The target is 3-aminobutyryl-CoA ammonia lyase from Lentzea aerocolonigenes.

Target sequence: MTTASLRVRIGGEEGHYGGGLVDGARVLKLFGDVLTEITVRTDGDEGLLSEYTEVKFHAPVRPGDFIEARGSVVRETRLRRVVELTAHKVIAARPDKAETAAEVLAEPELVCTATATTVVPREGS

Starting antibody Fv, numbered sequentially along each chain: VH: QVQLQQSGAELVKPGASVKLSCTPSGFTEPVPQVQWVKQRPEQGLEWIGRIYTLTGNTKYDPKFQGKATITADTSSNTAYLQLSSLTSEDTAVYYCASNFYDSKEGIEYSYWGQGTTVTVSS VL: DIEMTQSPSSLGVSVGEKVTMSCKSSQNLYSELDEENMLAWYQQKPGQSPKLLIYWASYRASGVPDRFTGTGSGTDFTLTISSVKAEDLAVYYCQQTYQEPYTFGAGTKLELK

A model of the two together, with the target as the first chain:
């Protein structure tokens, strides 16, 4: 089954040092990039996001965290690709220890899950 | 060879619980979803629910809400169906299944386990 | 829930006959996003697991002989076996795959006369 993943470091653009939380929309941006790669792999097309049927945020994200987003196609029909998405924190910023400190997590921390549907063109080849 | 391997037959008493397993074997990729289907003796097929194995996300037919609990263990790639508060109405064969459309070949595959018989008797 | 109604409940046939059986849904199964009717047909022989015959109303699954044909759209669907063989004696179920829960019809049993 088609999968894709993307790992990024969350920049410190928007908040106060040591205290800012990252908007959930940033995680959804990562999911959007994963979804696009998936439909490129399945269909040679960037596709169109039709819907999220579920989005759950399980933990906060902070500037300096490294987040890994993964997607897996769980159902295909002729034009739809249903994708299960996860985002895990794999490296946590540790401003409590020092401004630039971070910790590689032994167990990645689940941050977000979602189910999304993308639609591809029938004649896209 | 590709198959869904189900756990063995169960003989259980009313009021007990049972947990059935379904393990994919011979697949080149992880099975992303597993469905469970009930078939009472000499009766038709009833869709119970499904799980997306990566996230544990489940959906049930409302009539099995509270009766059935579907889980998965990603480390063993095994899905489970737990049936609680068993009655004679739960005596049935339980199948696991996974359907998957291959857009490159343009065909749908459907894989079914061999079924697990659950018998509830006093 | 989408109700699926199959008829007849059983059907007697001789080898070589053409057979049709009906499946009706309580809701339109045409998916505008897929441009397909989300209906599957399964065959189940005694003591065996169900086997997919037809998906999206009219597409034969891999390895299914061309004597099996699915037709119909919207709420009315038909499975046809153009020339029945002894090995086709089974129960046939339709299932809608339009929306969860993916409900089955009660089945049509094909029996030898």
């Amino acid at each position: 089954m088609t999968t894709a993943s993307l790992r990024v470091r969350i920049g410190g653009e928007e908040g106060h040092y040591g205290g800012g939380l990252v908007d959930g929309a940033r995680v959804l941006k990562l999911f959007g990039d994963v979804l696009t790669e998936i439909t490129v792999r399945t269909d040679g097309d960037e596709g169109l996001l039709s819907e999220y049927t579920e989005v759950k945020f399980h933990a906060p994200v902070r500037p300096g965290d490294f987040i890994e987003a993964r997607g897996s196609v769980v159902r295909e029909t002729r034009l739809r690709r249903v994708v299960e998405l996860t985002a895990h924190k794999v490296i946590a910023a540790r401003p409590d220890k020092a401004e630039t400190a971070a910790e590689v997590l032994a167990e990645p921390e689940l941050v977000c899950t979602a189910t999304a549907t993308t639609v591809v063109p029938r004649e896209g080849s | 060879q590709v198959q869904l391997q189900q756990s063995g037959a169960e003989l259980v008493k009313p009021g007990a619980s049972v947990k059935l397993s379904c393990t994919p074997s011979g697949f080149t990729e992880p099975v992303p979803q597993v469905q469970w289907v009930k078939q009472r003796p000499e009766q038709g097929l009833e869709w119970i629910g499904r799980i997306y194995t990566l996230t544990g996300n489940t959906k049930y037919d409302p009539k099995f809400q509270g009766k059935a609990t579907i889980t998965a263990d990603t480390s063993s790639n095994t899905a489970y169906l737990q049936l609680s508060s068993l009655t004679s109405e739960d005596t049935a064969v339980y199948y696991c299944a996974s359907n998957f459309y291959d857009s490159k070949e343009g065909i749908e595959y459907s894989y079914w386990g061999q079924g697990t018989t659950v018998t509830v008797s006093s | 829930d989408i109700e699926m109604t199959q008829s007849p409940s059983s059907l007697g046939v001789s080898v070589g006959e053409k057979v049709t059986m009906s499946c009706k849904s309580s809701q339109n199964l045409y998916s505008e996003l897929d441009e397909e009717n989300m209906l599957a047909w399964y065959q189940q022989k005694p003591g065996q697991s169900p086997k997919l015959l037809i998906y999206w109303a009219s597409y034969r699954a891999s390895g299914v002989p061309d004597r099996f044909t699915g037709t119909g759209s919207g709420t009315d669907f038909t499975l046809t076996i153009s020339s029945v063989k002894a090995e086709d004696l089974a129960v046939y179920y339709c299932q809608q795959t339009y929306q969860e829960p993916y409900t089955f019809g009660a089945g049509t049993k094909l029996e030898l006369k």

All structures and binding effects here are computed, and only experiments could confirm them.

Heavy-chain N57E/light-chain D34Y scores about level with the parent, the best design so far, and is not kept. Heavy-chain N57 hydrogen bonds to target E54 and T115, whereas glutamate puts a negative charge near target E54 and E84. Light-chain D34, in CDR-L1, hydrogen bonds to target T77 and the backbone of R78 through R80, and forms a salt bridge with R80. Tyrosine trades these bonds for packing against target R75, T77, R80 and V82, which may offset the losses.

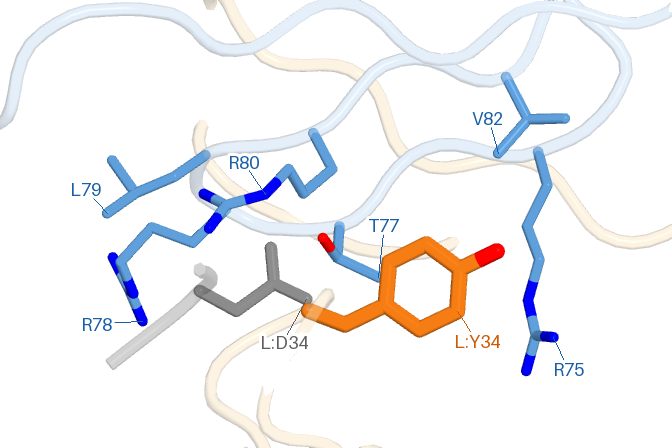
Light-chain D34Y near target R75, T77, R80 and V82, with the old side chain gray, the new one orange and target residues blue. Throughout, dashed lines are the polar contacts of just the one model drawn; only those that persist from model to model count as bonds in the text.

Heavy-chain P32I/light-chain M38R is predicted to impair binding and is dropped. Isoleucine rests on target M1 and V74 just as proline does. Arginine keeps methionine's contact with target T77 but brings a positive charge close to target R75 and R80. Repulsion is a plausible cause, though the two mutations are not tested separately.

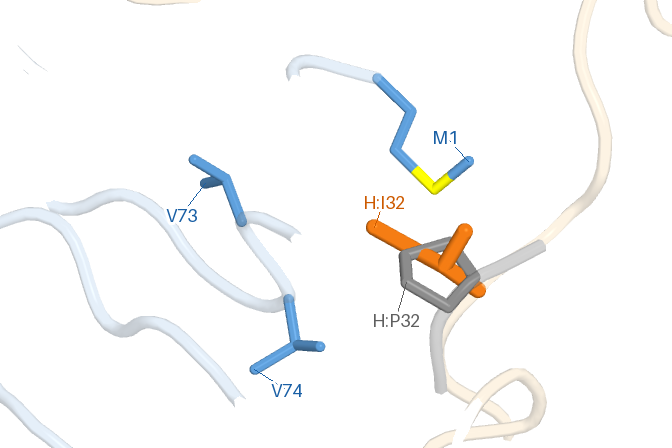
Heavy-chain P32I beside target M1, V73 and V74.

Heavy-chain Y52I is predicted to be harmful, so the tyrosine stays. Its ring, in CDR-H2, lies against target V74 and E84. With isoleucine the complex cannot be modelled reliably, leaving no new contacts to interpret. A shorter, branched side chain may be a poor substitute for the broad ring.

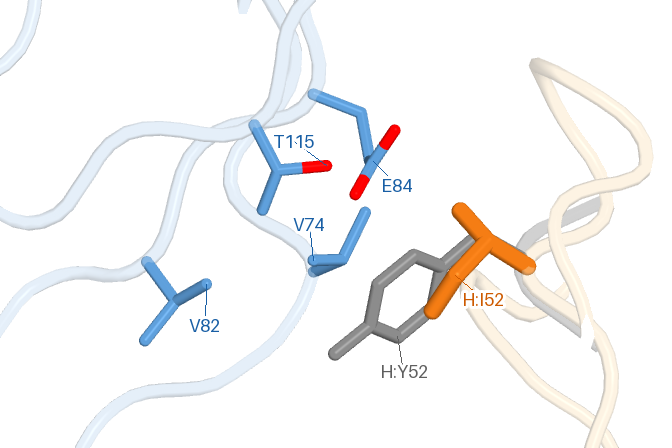
Heavy-chain Y52I with target V74, V82, E84 and T115.

Heavy-chain F100M is predicted to be harmless but brings no gain, and the parent stands. Neither side chain at this CDR-H3 position touches the target consistently in these models, which fits the lack of effect.

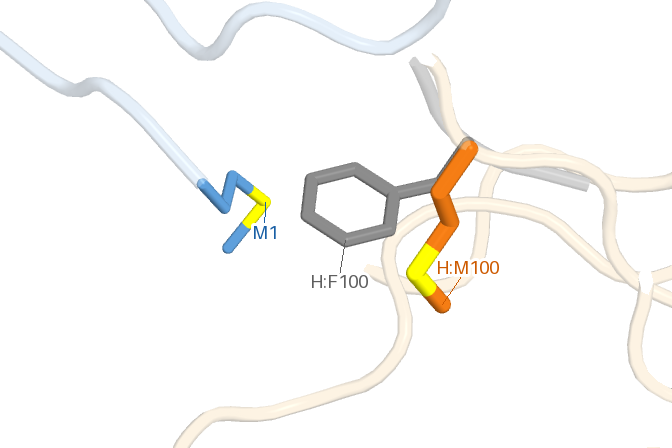
Heavy-chain F100M and target M1.

Light-chain D34Y on its own scores about the same as the parent and is set aside. Tyrosine again replaces the aspartate's polar bonds with packing on target R75, T77, R80 and V82. Quite different chemistry can apparently serve the same site about equally well.

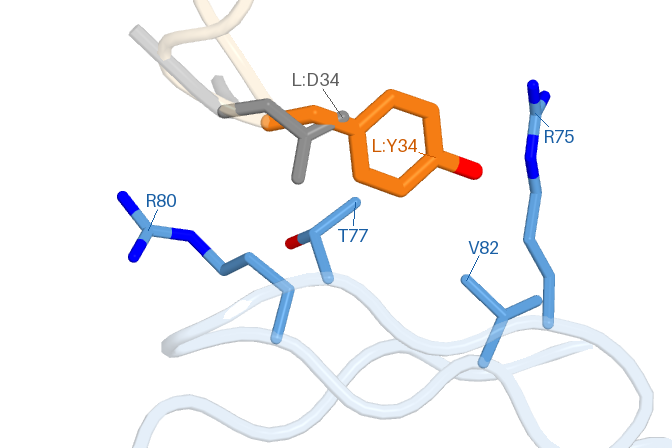
Light-chain D34Y near target R75, T77, R80 and V82, with the old binder laid onto the new pose.

Heavy-chain S98L/light-chain L33I is predicted to improve binding and becomes the parent. In CDR-H3, serine has no steady target contact, while leucine just grazes target M1. The light-chain isoleucine sits against target R80 and V119, as its predecessor does. Elsewhere, heavy-chain L54 gains packing on target E84 and T86, and heavy-chain S103 bonds to the backbone of target T42. The benefit may involve a small resettling of the interface, but this pair cannot show which mutation is responsible.

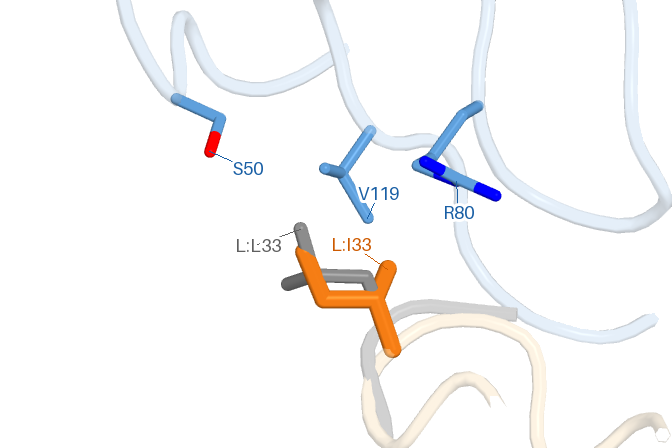
Light-chain L33I beside target S50, R80 and V119.

Light-chain E36D scores above the parent and is carried forward. Both acids pack against target R78 and form a salt bridge with it, so the direct contacts do not explain the gain. Aspartate is shorter by one methylene and may hold the charge in place with less flexibility. Alongside the change, light-chain E35 packs on target R122 and heavy-chain Y101 gains a backbone hydrogen bond to target E76.

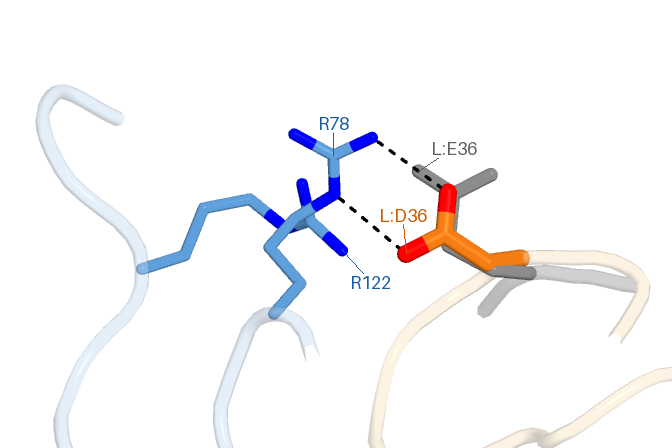
Light-chain E36D with target R78 and R122.

Heavy-chain L54Y/light-chain D34Y scores far below the parent and is discarded. Heavy-chain L54 nestles against target G71, E84, L85 and T86, but tyrosine leaves this patch for target T3 and S72. Light-chain Y34 makes the same packing contacts as before. Since D34Y was neutral earlier, suspicion falls on the bulkier ring at heavy-chain 54, although the parent has changed since then and either mutation could contribute.

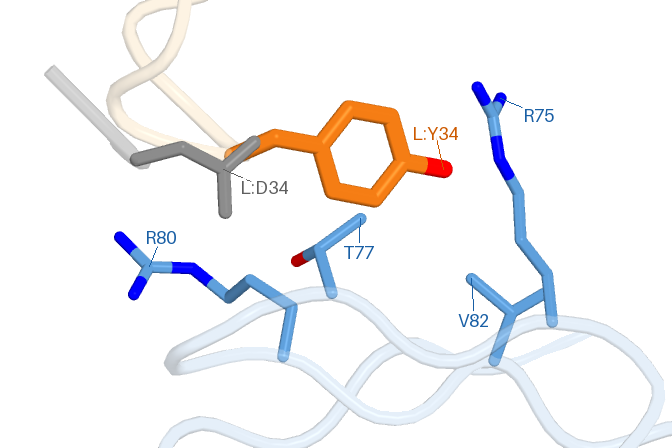
Light-chain D34Y among target R75, T77, R80 and V82, with the old binder superimposed on the new pose.

For heavy-chain S103E/light-chain Y102W, predicted binding is essentially unchanged, and the parent is retained. Heavy-chain S103 hydrogen bonds to the backbone of target T42, whereas glutamate only packs on T42 and sits near the like charge of target E76. In CDR-L3, tryptophan keeps tyrosine's packing on target R75 but loses the hydrogen bond. The contacts look poorer and do not explain the even result.

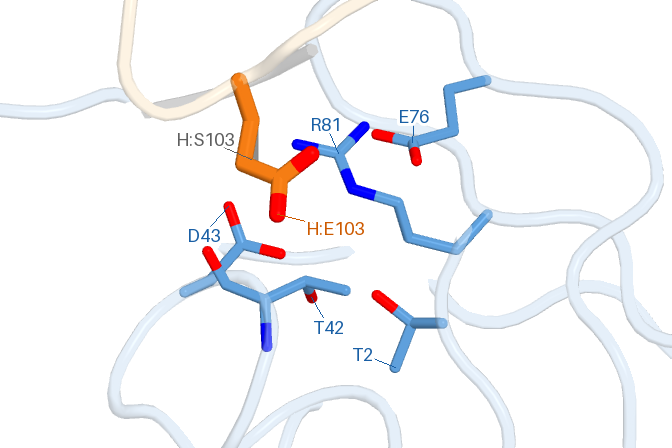
Heavy-chain S103E near target T42, D43, E76 and R81.

Light-chain I33L, a return to the starting residue, is predicted to be harmful, so isoleucine stays. Both isomers touch target R80 and V119. Isoleucine branches closer to the backbone, which may improve the fit or steady the loop. This reversal suggests that L33I supplied at least part of the earlier gain with heavy-chain S98L.

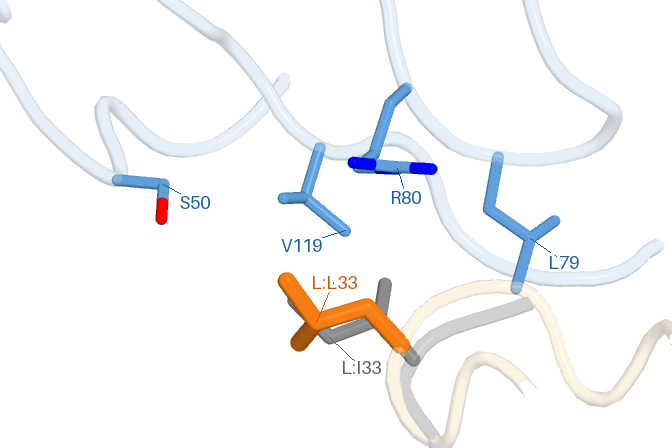
Light-chain I33L beside target L79, R80 and V119.

Light-chain D34N is predicted to impair binding severely and is not adopted. Asparagine keeps the hydrogen bonds to target T77 and the L79 backbone, but the salt bridge to target R80 disappears, as does a backbone hydrogen bond to target R122. With the shape nearly unchanged, the lost charge is the likely cause. Tyrosine is also uncharged, yet it was tolerated in the starting design, perhaps because its ring offers packing on target R75, R80 and V82 that asparagine lacks.

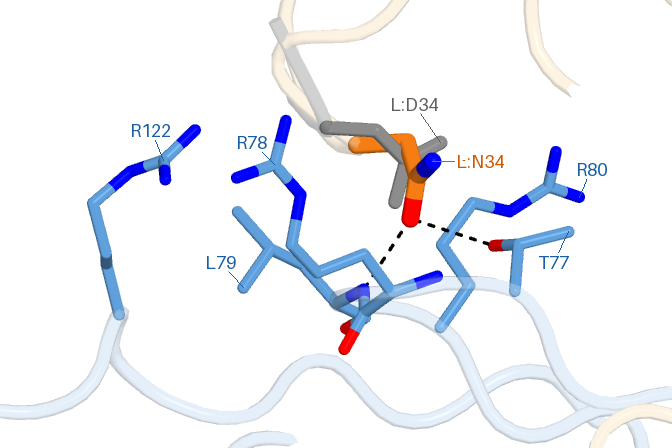
Light-chain D34N with target T77, R78, L79, R80 and R122.

Heavy-chain Y101S/light-chain T97Y scores far below the parent and is left behind. Serine still touches target E76, but the tyrosine's backbone hydrogen bond to that residue is gone. Light-chain 97 keeps its own backbone bond to target R75, while light-chain Y102 stops packing there. Removing a ring from CDR-H3 or crowding one into CDR-L3 could each unsettle the loops, and the pair does not distinguish them.

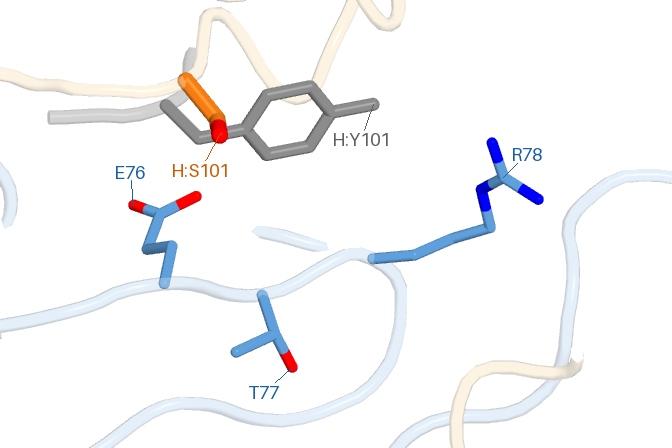
Heavy-chain Y101S near target E76, T77 and R78.

Heavy-chain Q33V/light-chain S31V is predicted to be helpful and takes over as the parent. The heavy-chain glutamine packs on target V74, which valine only brushes. At light-chain 31, serine and valine both make marginal contact with target R80. Added contact therefore does not account for the gain. The branched valines might favor suitable shapes of CDR-H1 and CDR-L1, but neither can be credited alone.

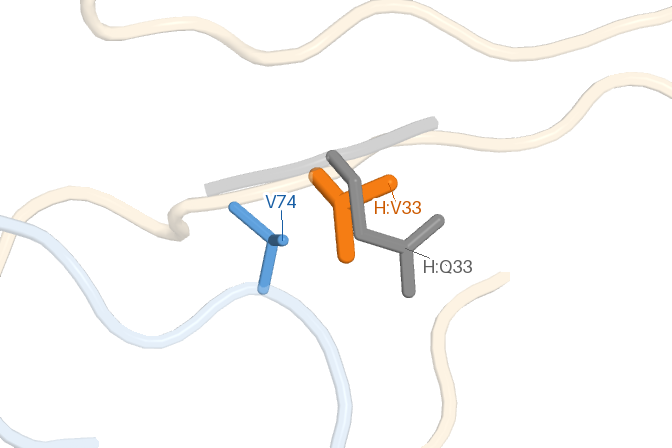
Heavy-chain Q33V beside target V74.

Heavy-chain V31A/L98V scores below the parent, which is kept. Both original residues now pack on target M1, and neither smaller replacement reaches the target consistently. The methionine seems to need nonpolar neighbors long enough to meet it, though the cost cannot be divided between the two positions.

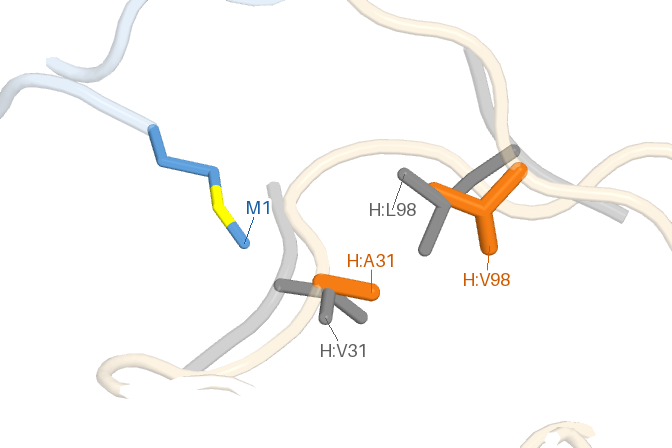
Heavy-chain V31A/L98V around target M1.

Heavy-chain S103N/light-chain Y59R is predicted to impair binding and is passed over. Asparagine preserves serine's hydrogen bonds to target D43 and the T42 backbone. In CDR-L2, tyrosine packs on target R78 and hydrogen bonds to it, while arginine gives up both and places like charges together. That makes Y59R the likelier cause, echoing light-chain M38R, although neither is tested alone.

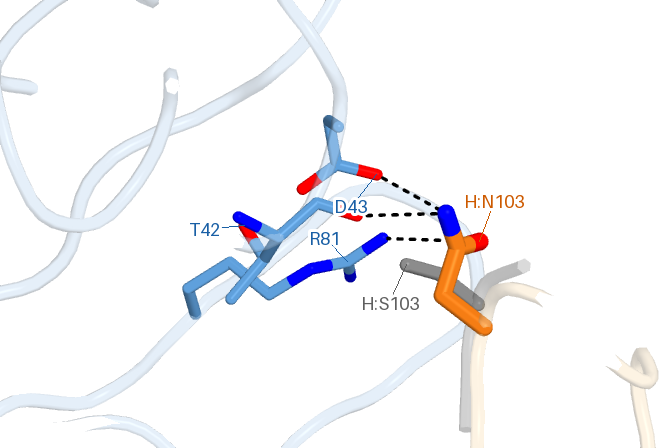
Heavy-chain S103N with target T42, D43 and R81.

Heavy-chain K104N is predicted to be harmless, with no advantage that would displace the parent. Lysine hydrogen bonds to the backbone of target R41, whereas asparagine only skims target T42. That bond seems to contribute little.

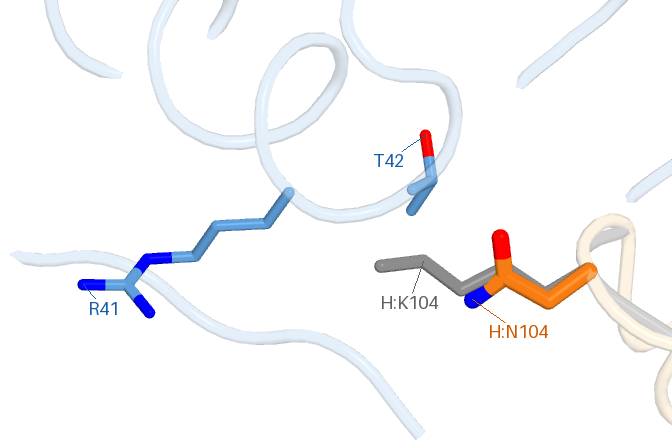
Heavy-chain K104N near target R41 and T42.

The best design overall carries heavy-chain Q33V/S98L and light-chain S31V/L33I/E36D. It scores far above the starting antibody, and its interface is modelled with confidence.

Final sequence: VH: QVQLQQSGAELVKPGASVKLSCTPSGFTEPVPVVQWVKQRPEQGLEWIGRIYTLTGNTKYDPKFQGKATITADTSSNTAYLQLSSLTSEDTAVYYCALNFYDSKEGIEYSYWGQGTTVTVSS VL: DIEMTQSPSSLGVSVGEKVTMSCKSSQNLYVEIDEDNMLAWYQQKPGQSPKLLIYWASYRASGVPDRFTGTGSGTDFTLTISSVKAEDLAVYYCQQTYQEPYTFGAGTKLELK

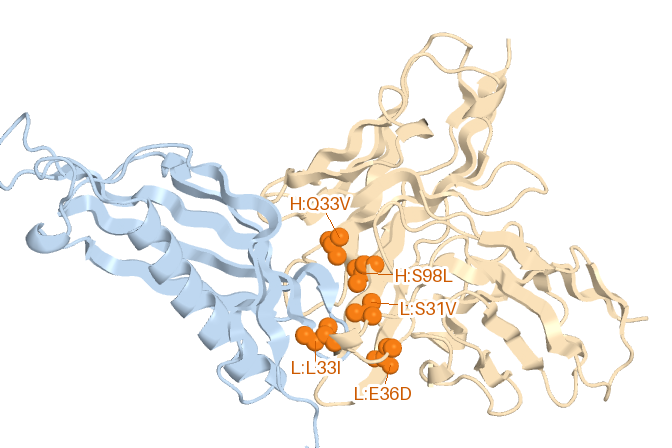
The whole final complex, with the target pale blue, the binder pale orange and side chains that differ from the start as orange spheres.

The predictions favor an acidic CDR-L1 facing target R78, R80 and R122, which pair with light-chain D36, D34 and E35 respectively. Aspartate is preferred to glutamate at light-chain 36 and strongly preferred to asparagine at 34, while isoleucine suits light-chain 33 against target R80 and V119. Light-chain W56 and Y59 add aromatic packing around target R78. Variants that bring arginine toward this basic surface fare poorly.

On the heavy chain, the predictions favor the Y52 ring against target V74 and E84 and, less certainly because the evidence comes from paired mutations, L54 against target E84 through T86, Y101 at target E76, and V31 and L98 around target M1. The valines at heavy-chain 33 and light-chain 31 are supported only as a pair. Heavy-chain 100 and 104 each tolerate the substitution tried. The main things to avoid are added positive charge near the target's arginines, removal of an acid without compensating packing, and shrinking the side chains that meet target M1 and V74 at heavy-chain 31, 52 and 98.